The target, a toxin: MEIHRSARKHGVADADILHAAERYVVAYSLDDDGPPWRELRLGPGGAGNLLEIVVLLLDDGTELIIHAMRMRSQYRDLLP

The starting nanobody (VHH): QVQLVESGGGLVQAGGSLRLSCAASGRKRPFPIMGWYRQAPGKQRELVAAILTSHGPDYGDFVKGRFTISRGNAKNTVYLQMNSLSVEDTAVYYCAAGEHVVIGLGGIREGSIDYWGQGTQVTVSS

Backbone model:
Amino acid sequence: MEIHRSARKHGVADADILHAAERYVVAYSLDDDGPPWRELRLGPGGAGNLLEIVVLLLDDGTELIIHAMRMRSQYRDLLP
Amino acid sequence: QVQLVESGGGLVQAGGSLRLSCAASGRKRPFPIMGWYRQAPGKQRELVAAILTSHGPDYGDFVKGRFTISRGNAKNTVYLQMNSLSVEDTAVYYCAAGEHVVIGLGGIREGSIDYWGQGTQVTVSS
Repeated sequence: MEIHRSARKHGVADADILHAAERYVVAYSLDDDGPPWRELRLGPGGAGNLLEIVVLLLDDGTELIIHAMRMRSQYRDLLP
Repeated sequence: QVQLVESGGGLVQAGGSLRLSCAASGRKRPFPIMGWYRQAPGKQRELVAAILTSHGPDYGDFVKGRFTISRGNAKNTVYLQMNSLSVEDTAVYYCAAGEHVVIGLGGIREGSIDYWGQGTQVTVSS
């Protein structure tokens, strides 16, 4: 799993991005038009703050994280 | 249309092993969740194993290390290796896939599953 520079623009540390992307509590497909495909993940960073993550799924199985920030309220209804 | 096709079920003696396979057709995109549920007569359907895009596998408590879920080279194929089978494992085993996943305090929510296979019978004789 790789982190694209665009995922760092909101100041989330790489370790927290990876923790949330691997330990998510929600994963949701964003589109069927691919490859590549976008997947939304909602999960905690290392300190427990919820993050929103977008992962790009490539046709070779590579996962590229293209977006990461503190979860916005618009995603609250997706949580358990 | 998404279709899930199971294979590998059958009759096995206690202590034996089976390998179940499931292939999904009708979708190129990897499912966020694929897995296996089982239902014995008179019981509720229960999670056996699930595998997520990059989240590690999740197993029902009764599995106790005896079963292993894995993905095939194509992300829309999953396997269940079942070892040390006992008569309590007798059930219909269903392949399952979902377009989203929600993980609650009790694990993966069954509401995350959008597609079910027809089921394959596993029978363990003593």

The site lay along the target's strand from Val25 to Ser29, with Tyr24 and Asp32 in the flanking loops and Trp37, Glu39 and Arg41 nearby. The binder's CDR3 paired with that strand through backbone hydrogen bonds, CDR1 met the target's Asp32 and Trp37, and CDR2 sat by its Tyr24, Glu39 and Arg41. Numbering is sequential along each chain, with no antibody scheme. All structures and mutation effects here were computed rather than measured.

The first design made Ser54Asn in CDR2, where the serine hydrogen-bonded to target Arg41. Introducing it lowered the predicted affinity. No reliable bound structure emerged, so I can only suggest that the longer amide fitted poorly where a small hydroxyl had been.

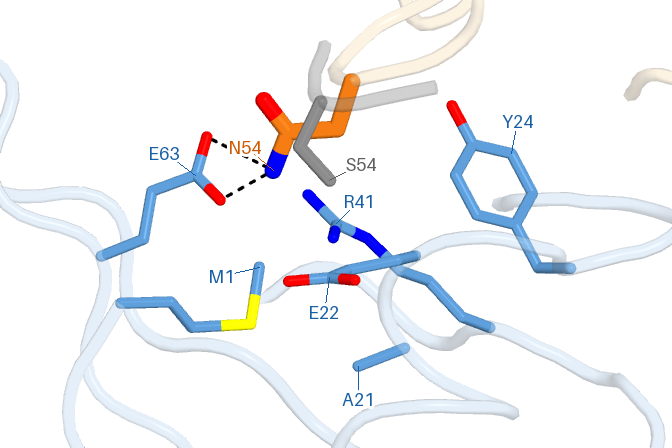
Ser54Asn near target Tyr24, Arg41 and Glu63, with the old side chain gray, the new one orange and target residues blue. The close-ups each come from a single predicted structure, whose polar contacts are dashed; the text follows the consensus of the predictions, so the two can differ.

Next door came Thr53Asp. The threonine hydrogen-bonded to target Glu39 and, through its backbone, to target Tyr24. The mutation made predicted binding weaker and left the binder's placement uncertain. A likely reason is that it replaced a hydrogen-bond donor with a negative charge facing another carboxylate.

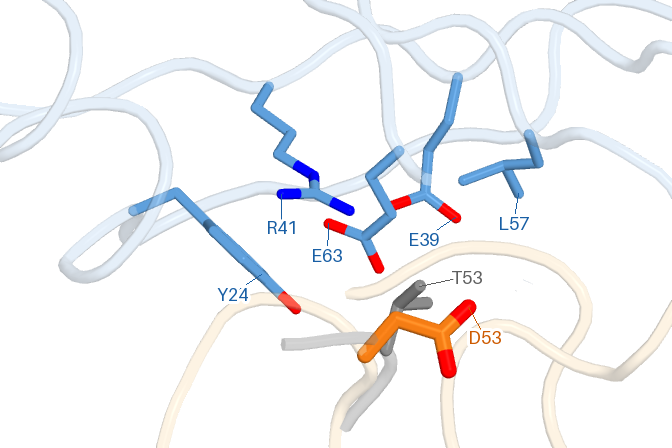
Thr53Asp laid onto the earlier pose, beside target Tyr24, Glu39 and Arg41.

Leu52Ile changed a CDR2 residue that only grazed target Tyr24. This variant was roughly neutral for predicted affinity, so the starting sequence remained the current lead. Isoleucine did rest against the tyrosine, but the closer contact apparently added little.

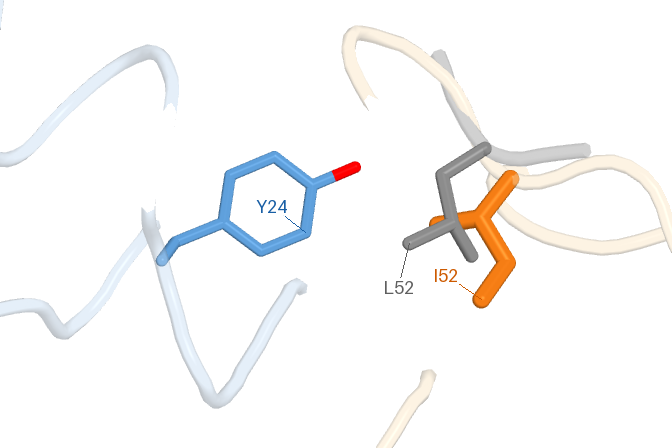
Leu52Ile beside target Tyr24.

In CDR3, Ile103Trp replaced a residue that both lay against target Val25 and paired with its backbone. Introducing tryptophan reduced the modelled affinity, and the complex could not be placed with confidence. The bulky indole may have been hard to accommodate while keeping the strands paired.

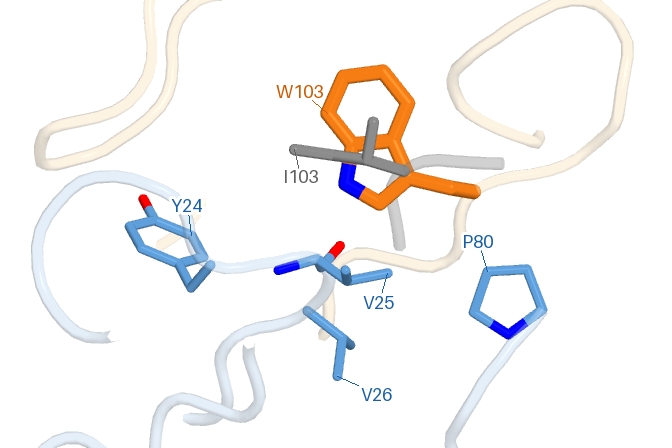
Ile103Trp with target Tyr24, Val25, Val26 and Pro80.

Thr53Glu returned to the binder's hydrogen-bond partner for target Glu39. Binding was predicted to be weaker, with no dependable arrangement of the chains. Extra reach evidently did not rescue an acid here, consistent with repulsion from Glu39 or loss of the threonine's fit.

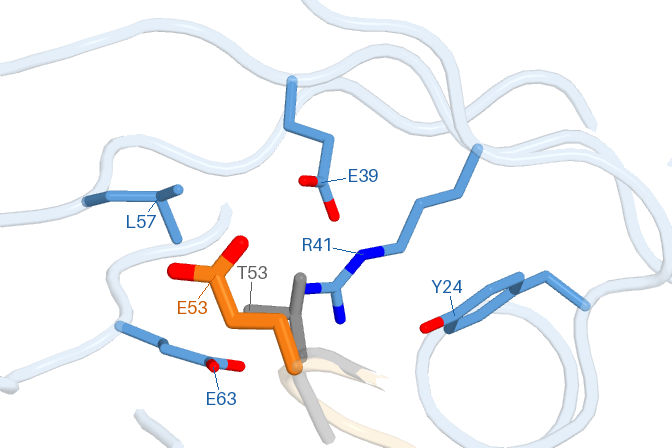
Thr53Glu overlaid on the earlier pose, near target Glu39, Arg41 and Glu63.

Arg29Glu reversed a charge in CDR1. On the target, this arginine formed a salt bridge with Asp32, hydrogen-bonded to Ser29 and the Asp31 backbone, and leaned on Ser29 and Trp37. The change was computed to reduce affinity. Its new contacts were uncertain, but glutamate cannot donate those hydrogen bonds and would probably repel Asp32.

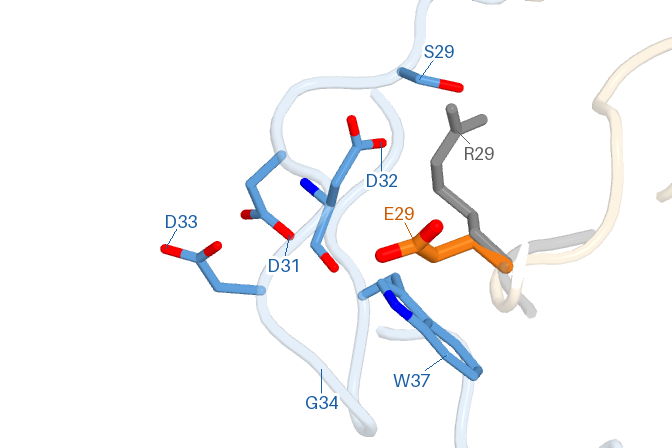
Arg29Glu laid onto the earlier pose, among target Ser29, Asp31, Asp32 and Trp37.

Glu99Ser altered a CDR3 residue whose backbone hydrogen-bonded to target Ser29 while its carboxylate sat close to the like-charged target Asp32. Putting serine there lowered the predicted affinity and gave no trustworthy pose. Simply removing an apparently awkward charge was not enough, so the side chain may have contributed something the contacts did not reveal.

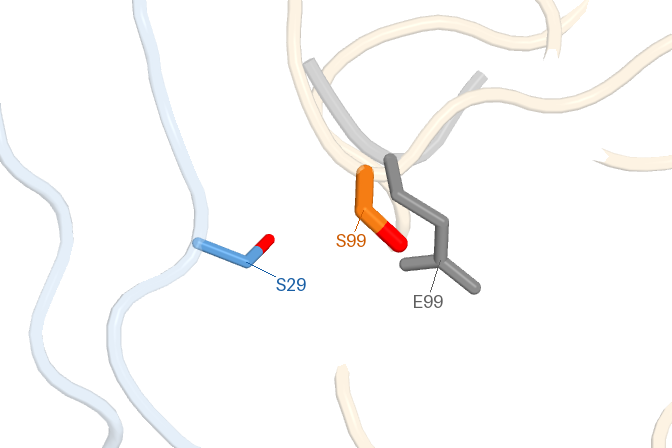
Glu99Ser beside target Ser29.

Leu52Val shortened the binder residue that brushed target Tyr24. It made modelled binding weaker, with no well-defined complex. Such a faint contact hardly explains the loss, although the tolerance for isoleucine suggests that side-chain size mattered more than branching.

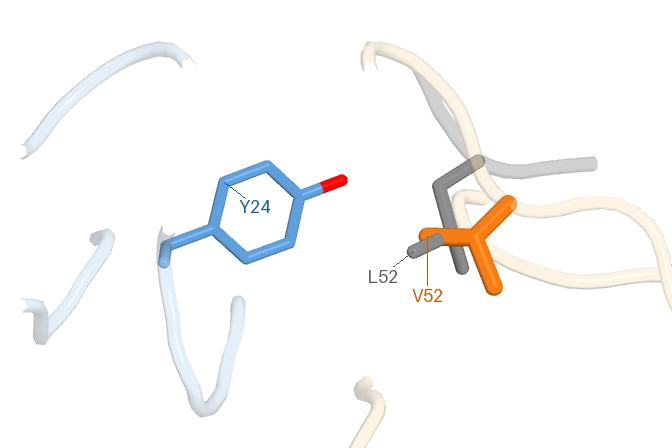
Leu52Val beside target Tyr24.

His55Phe exchanged the CDR2 ring lying against target Arg23 and Tyr24. This was an affinity-reducing change in the prediction, and the binding geometry was left unresolved. Phenylalanine is somewhat larger and has no hydrogen-bonding nitrogens, either of which might have suited this edge of the site poorly.

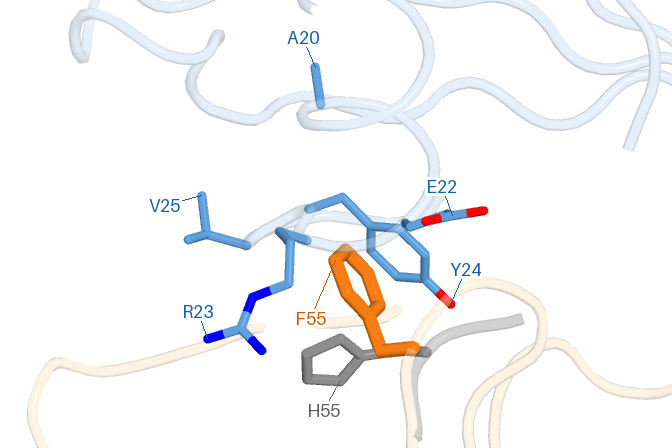
His55Phe overlaid on the earlier pose, near target Glu22, Arg23 and Tyr24.

Thr53Tyr put an aromatic residue in place of the threonine bonded to target Glu39 and Tyr24. Introducing it lowered the expected affinity, and no convincing pose was found. Tyrosine kept a hydroxyl but carried it much farther out. Taken with the two acids, this suggested that the position suited a compact, uncharged donor.

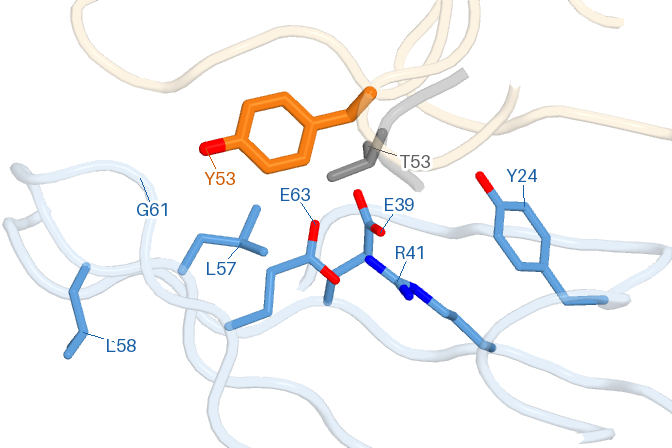
Thr53Tyr among target Tyr24, Glu39, Arg41 and Leu57.

Glu99Arg reversed the charge near target Asp32, at the position paired with target Ser29. Predicted binding became weaker. The structure was too uncertain to show any new salt bridge, a reminder that opposite charges help only if the side chain and its loop can take up the necessary geometry.

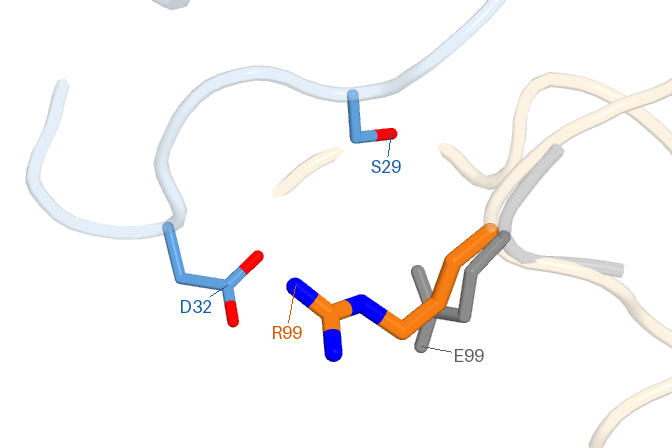
Glu99Arg with target Ser29 and Asp32.

Glu99Asp took one methylene out of that same glutamate, by target Ser29 and Asp32. The variant was predicted to enhance affinity greatly and became the current lead. Aspartate kept the backbone hydrogen bonds to Ser29, and the close approach to Asp32 disappeared. Since serine and arginine had both fared worse, my reading is that an acid was useful here, perhaps for the loop's shape, and the shorter one supplied it with less repulsion.

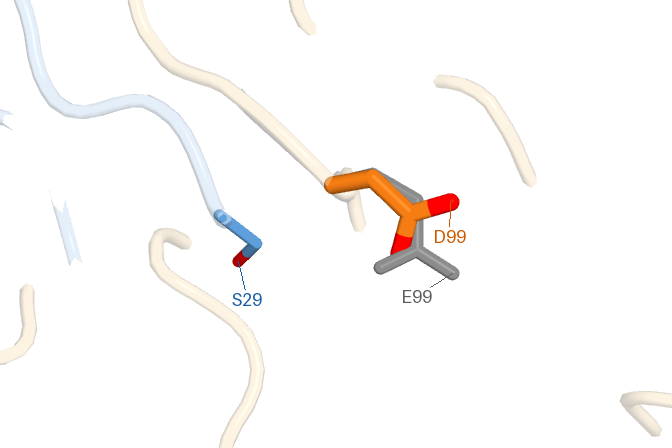
Glu99Asp beside target Ser29.

On that background, His55Gly removed a side chain that now hydrogen-bonded to the backbones of target Glu22 and Tyr24 and rested on Tyr24. Introducing glycine raised the predicted affinity, and this design, carrying both mutations, became the current lead.

Glycine itself made no steady contact, but binder Leu52 settled against target Tyr24 and binder Ser54 gained a hydrogen bond to it. Elsewhere, binder Arg29 lost its bond to the target's Asp31 backbone, and binder Lys75 lost a salt bridge and hydrogen bond with target Asp59. Glycine's small size or backbone freedom plausibly let CDR2 fit better around Tyr24, which phenylalanine would not have allowed.

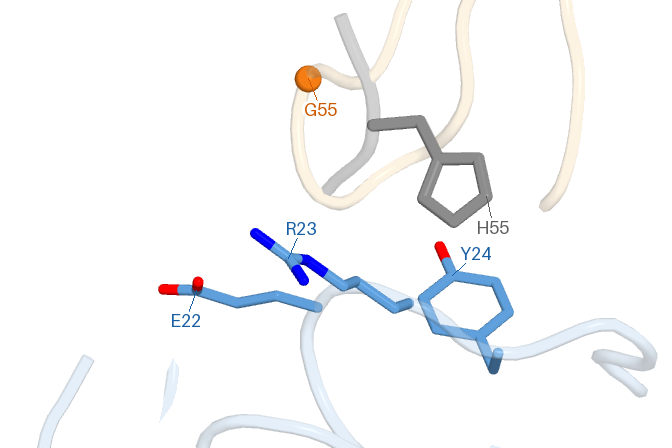
His55Gly near target Glu22, Arg23 and Tyr24.

Ile103Phe was then tried at the CDR3 position lying on target Val25 and paired with its backbone. It made predicted binding weaker than the current lead's. Phenylalanine kept both interactions, so the contacts alone do not explain the drop. Together with tryptophan, it hinted that a beta-branched aliphatic residue suited this strand better than an aromatic one.

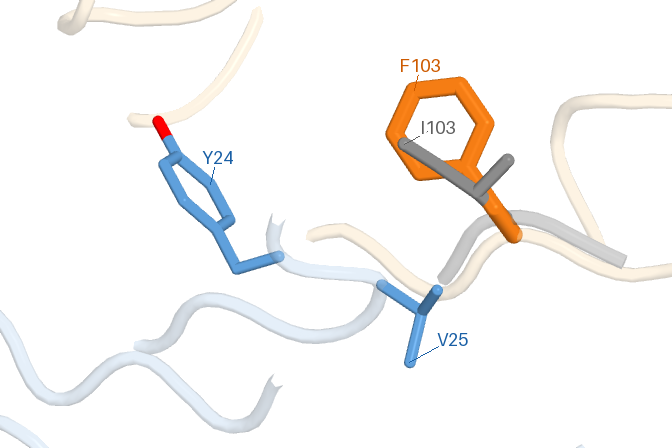
Ile103Phe beside target Tyr24 and Val25.

Pro32Val changed a CDR1 residue that only skimmed target Ala27, Tyr28, Ser29 and Glu39. It was about neutral for computed affinity and was not carried forward. Valine packed against all four, while binder Thr53 gained hydrogen bonds to target Tyr24 and Arg41 and lost contact with target Leu57. That loss, or giving up proline's rigidity, may have offset the gains.

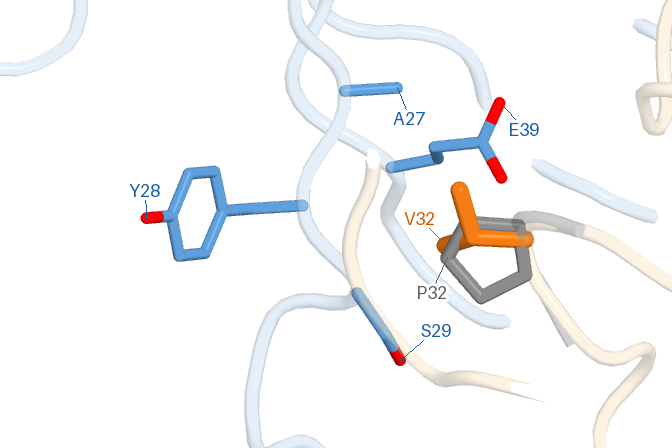
Pro32Val with target Ala27, Tyr28, Ser29 and Glu39.

Arg29Leu replaced the arginine that still formed a salt bridge with target Asp32, hydrogen-bonded to target Ser29 and lay against target Trp37. Introducing leucine sharply lowered the predicted affinity, leaving no credible bound arrangement. Hydrophobic packing alone apparently could not stand in for arginine's charge and hydrogen bonds, which glutamate had also taken away.

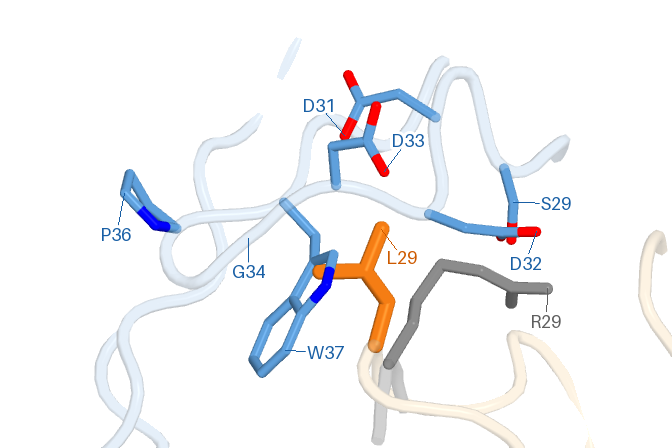
Arg29Leu laid onto the earlier pose, among target Ser29, Asp32 and Trp37.

The best design overall carried Glu99Asp and His55Gly: QVQLVESGGGLVQAGGSLRLSCAASGRKRPFPIMGWYRQAPGKQRELVAAILTSGGPDYGDFVKGRFTISRGNAKNTVYLQMNSLSVEDTAVYYCAAGDHVVIGLGGIREGSIDYWGQGTQVTVSS

It was predicted to bind far better than the starting nanobody, although confidence in its modelled interface was only moderate.

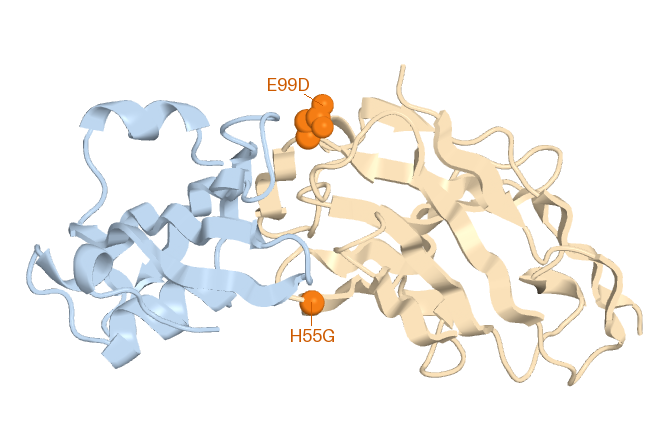
The final complex, with the target pale blue, the binder pale orange and the changes His55Gly and Glu99Asp marked by orange spheres.

For this target, the predictions favor a CDR3 that runs along the exposed strand, with binder Asp99, Val101 and Ile103 pairing backbone to backbone with target Ser29, Ala27 and Val25. Position 99 did best as a short acid and position 103 as isoleucine. Around them, binder His100 covered target Tyr28, and binder Val102 and Arg109 met target Pro80. In CDR1, the predictions favor arginine at 29 to engage target Ser29 and Asp32, joining binder Lys28 and Pro30 against target Trp37. In CDR2, they favor threonine at 53 for target Glu39, leucine or isoleucine at 52 and serine at 54 around target Tyr24, and glycine at 55.

They argue against aromatic replacements at binder positions 53, 55 and 103, acids at 29 and 53, leucine at 29, valine at 52, asparagine at 54, and giving up the acid at 99. Extra contacts alone were a poor guide, as both predicted gains came from shortening a side chain.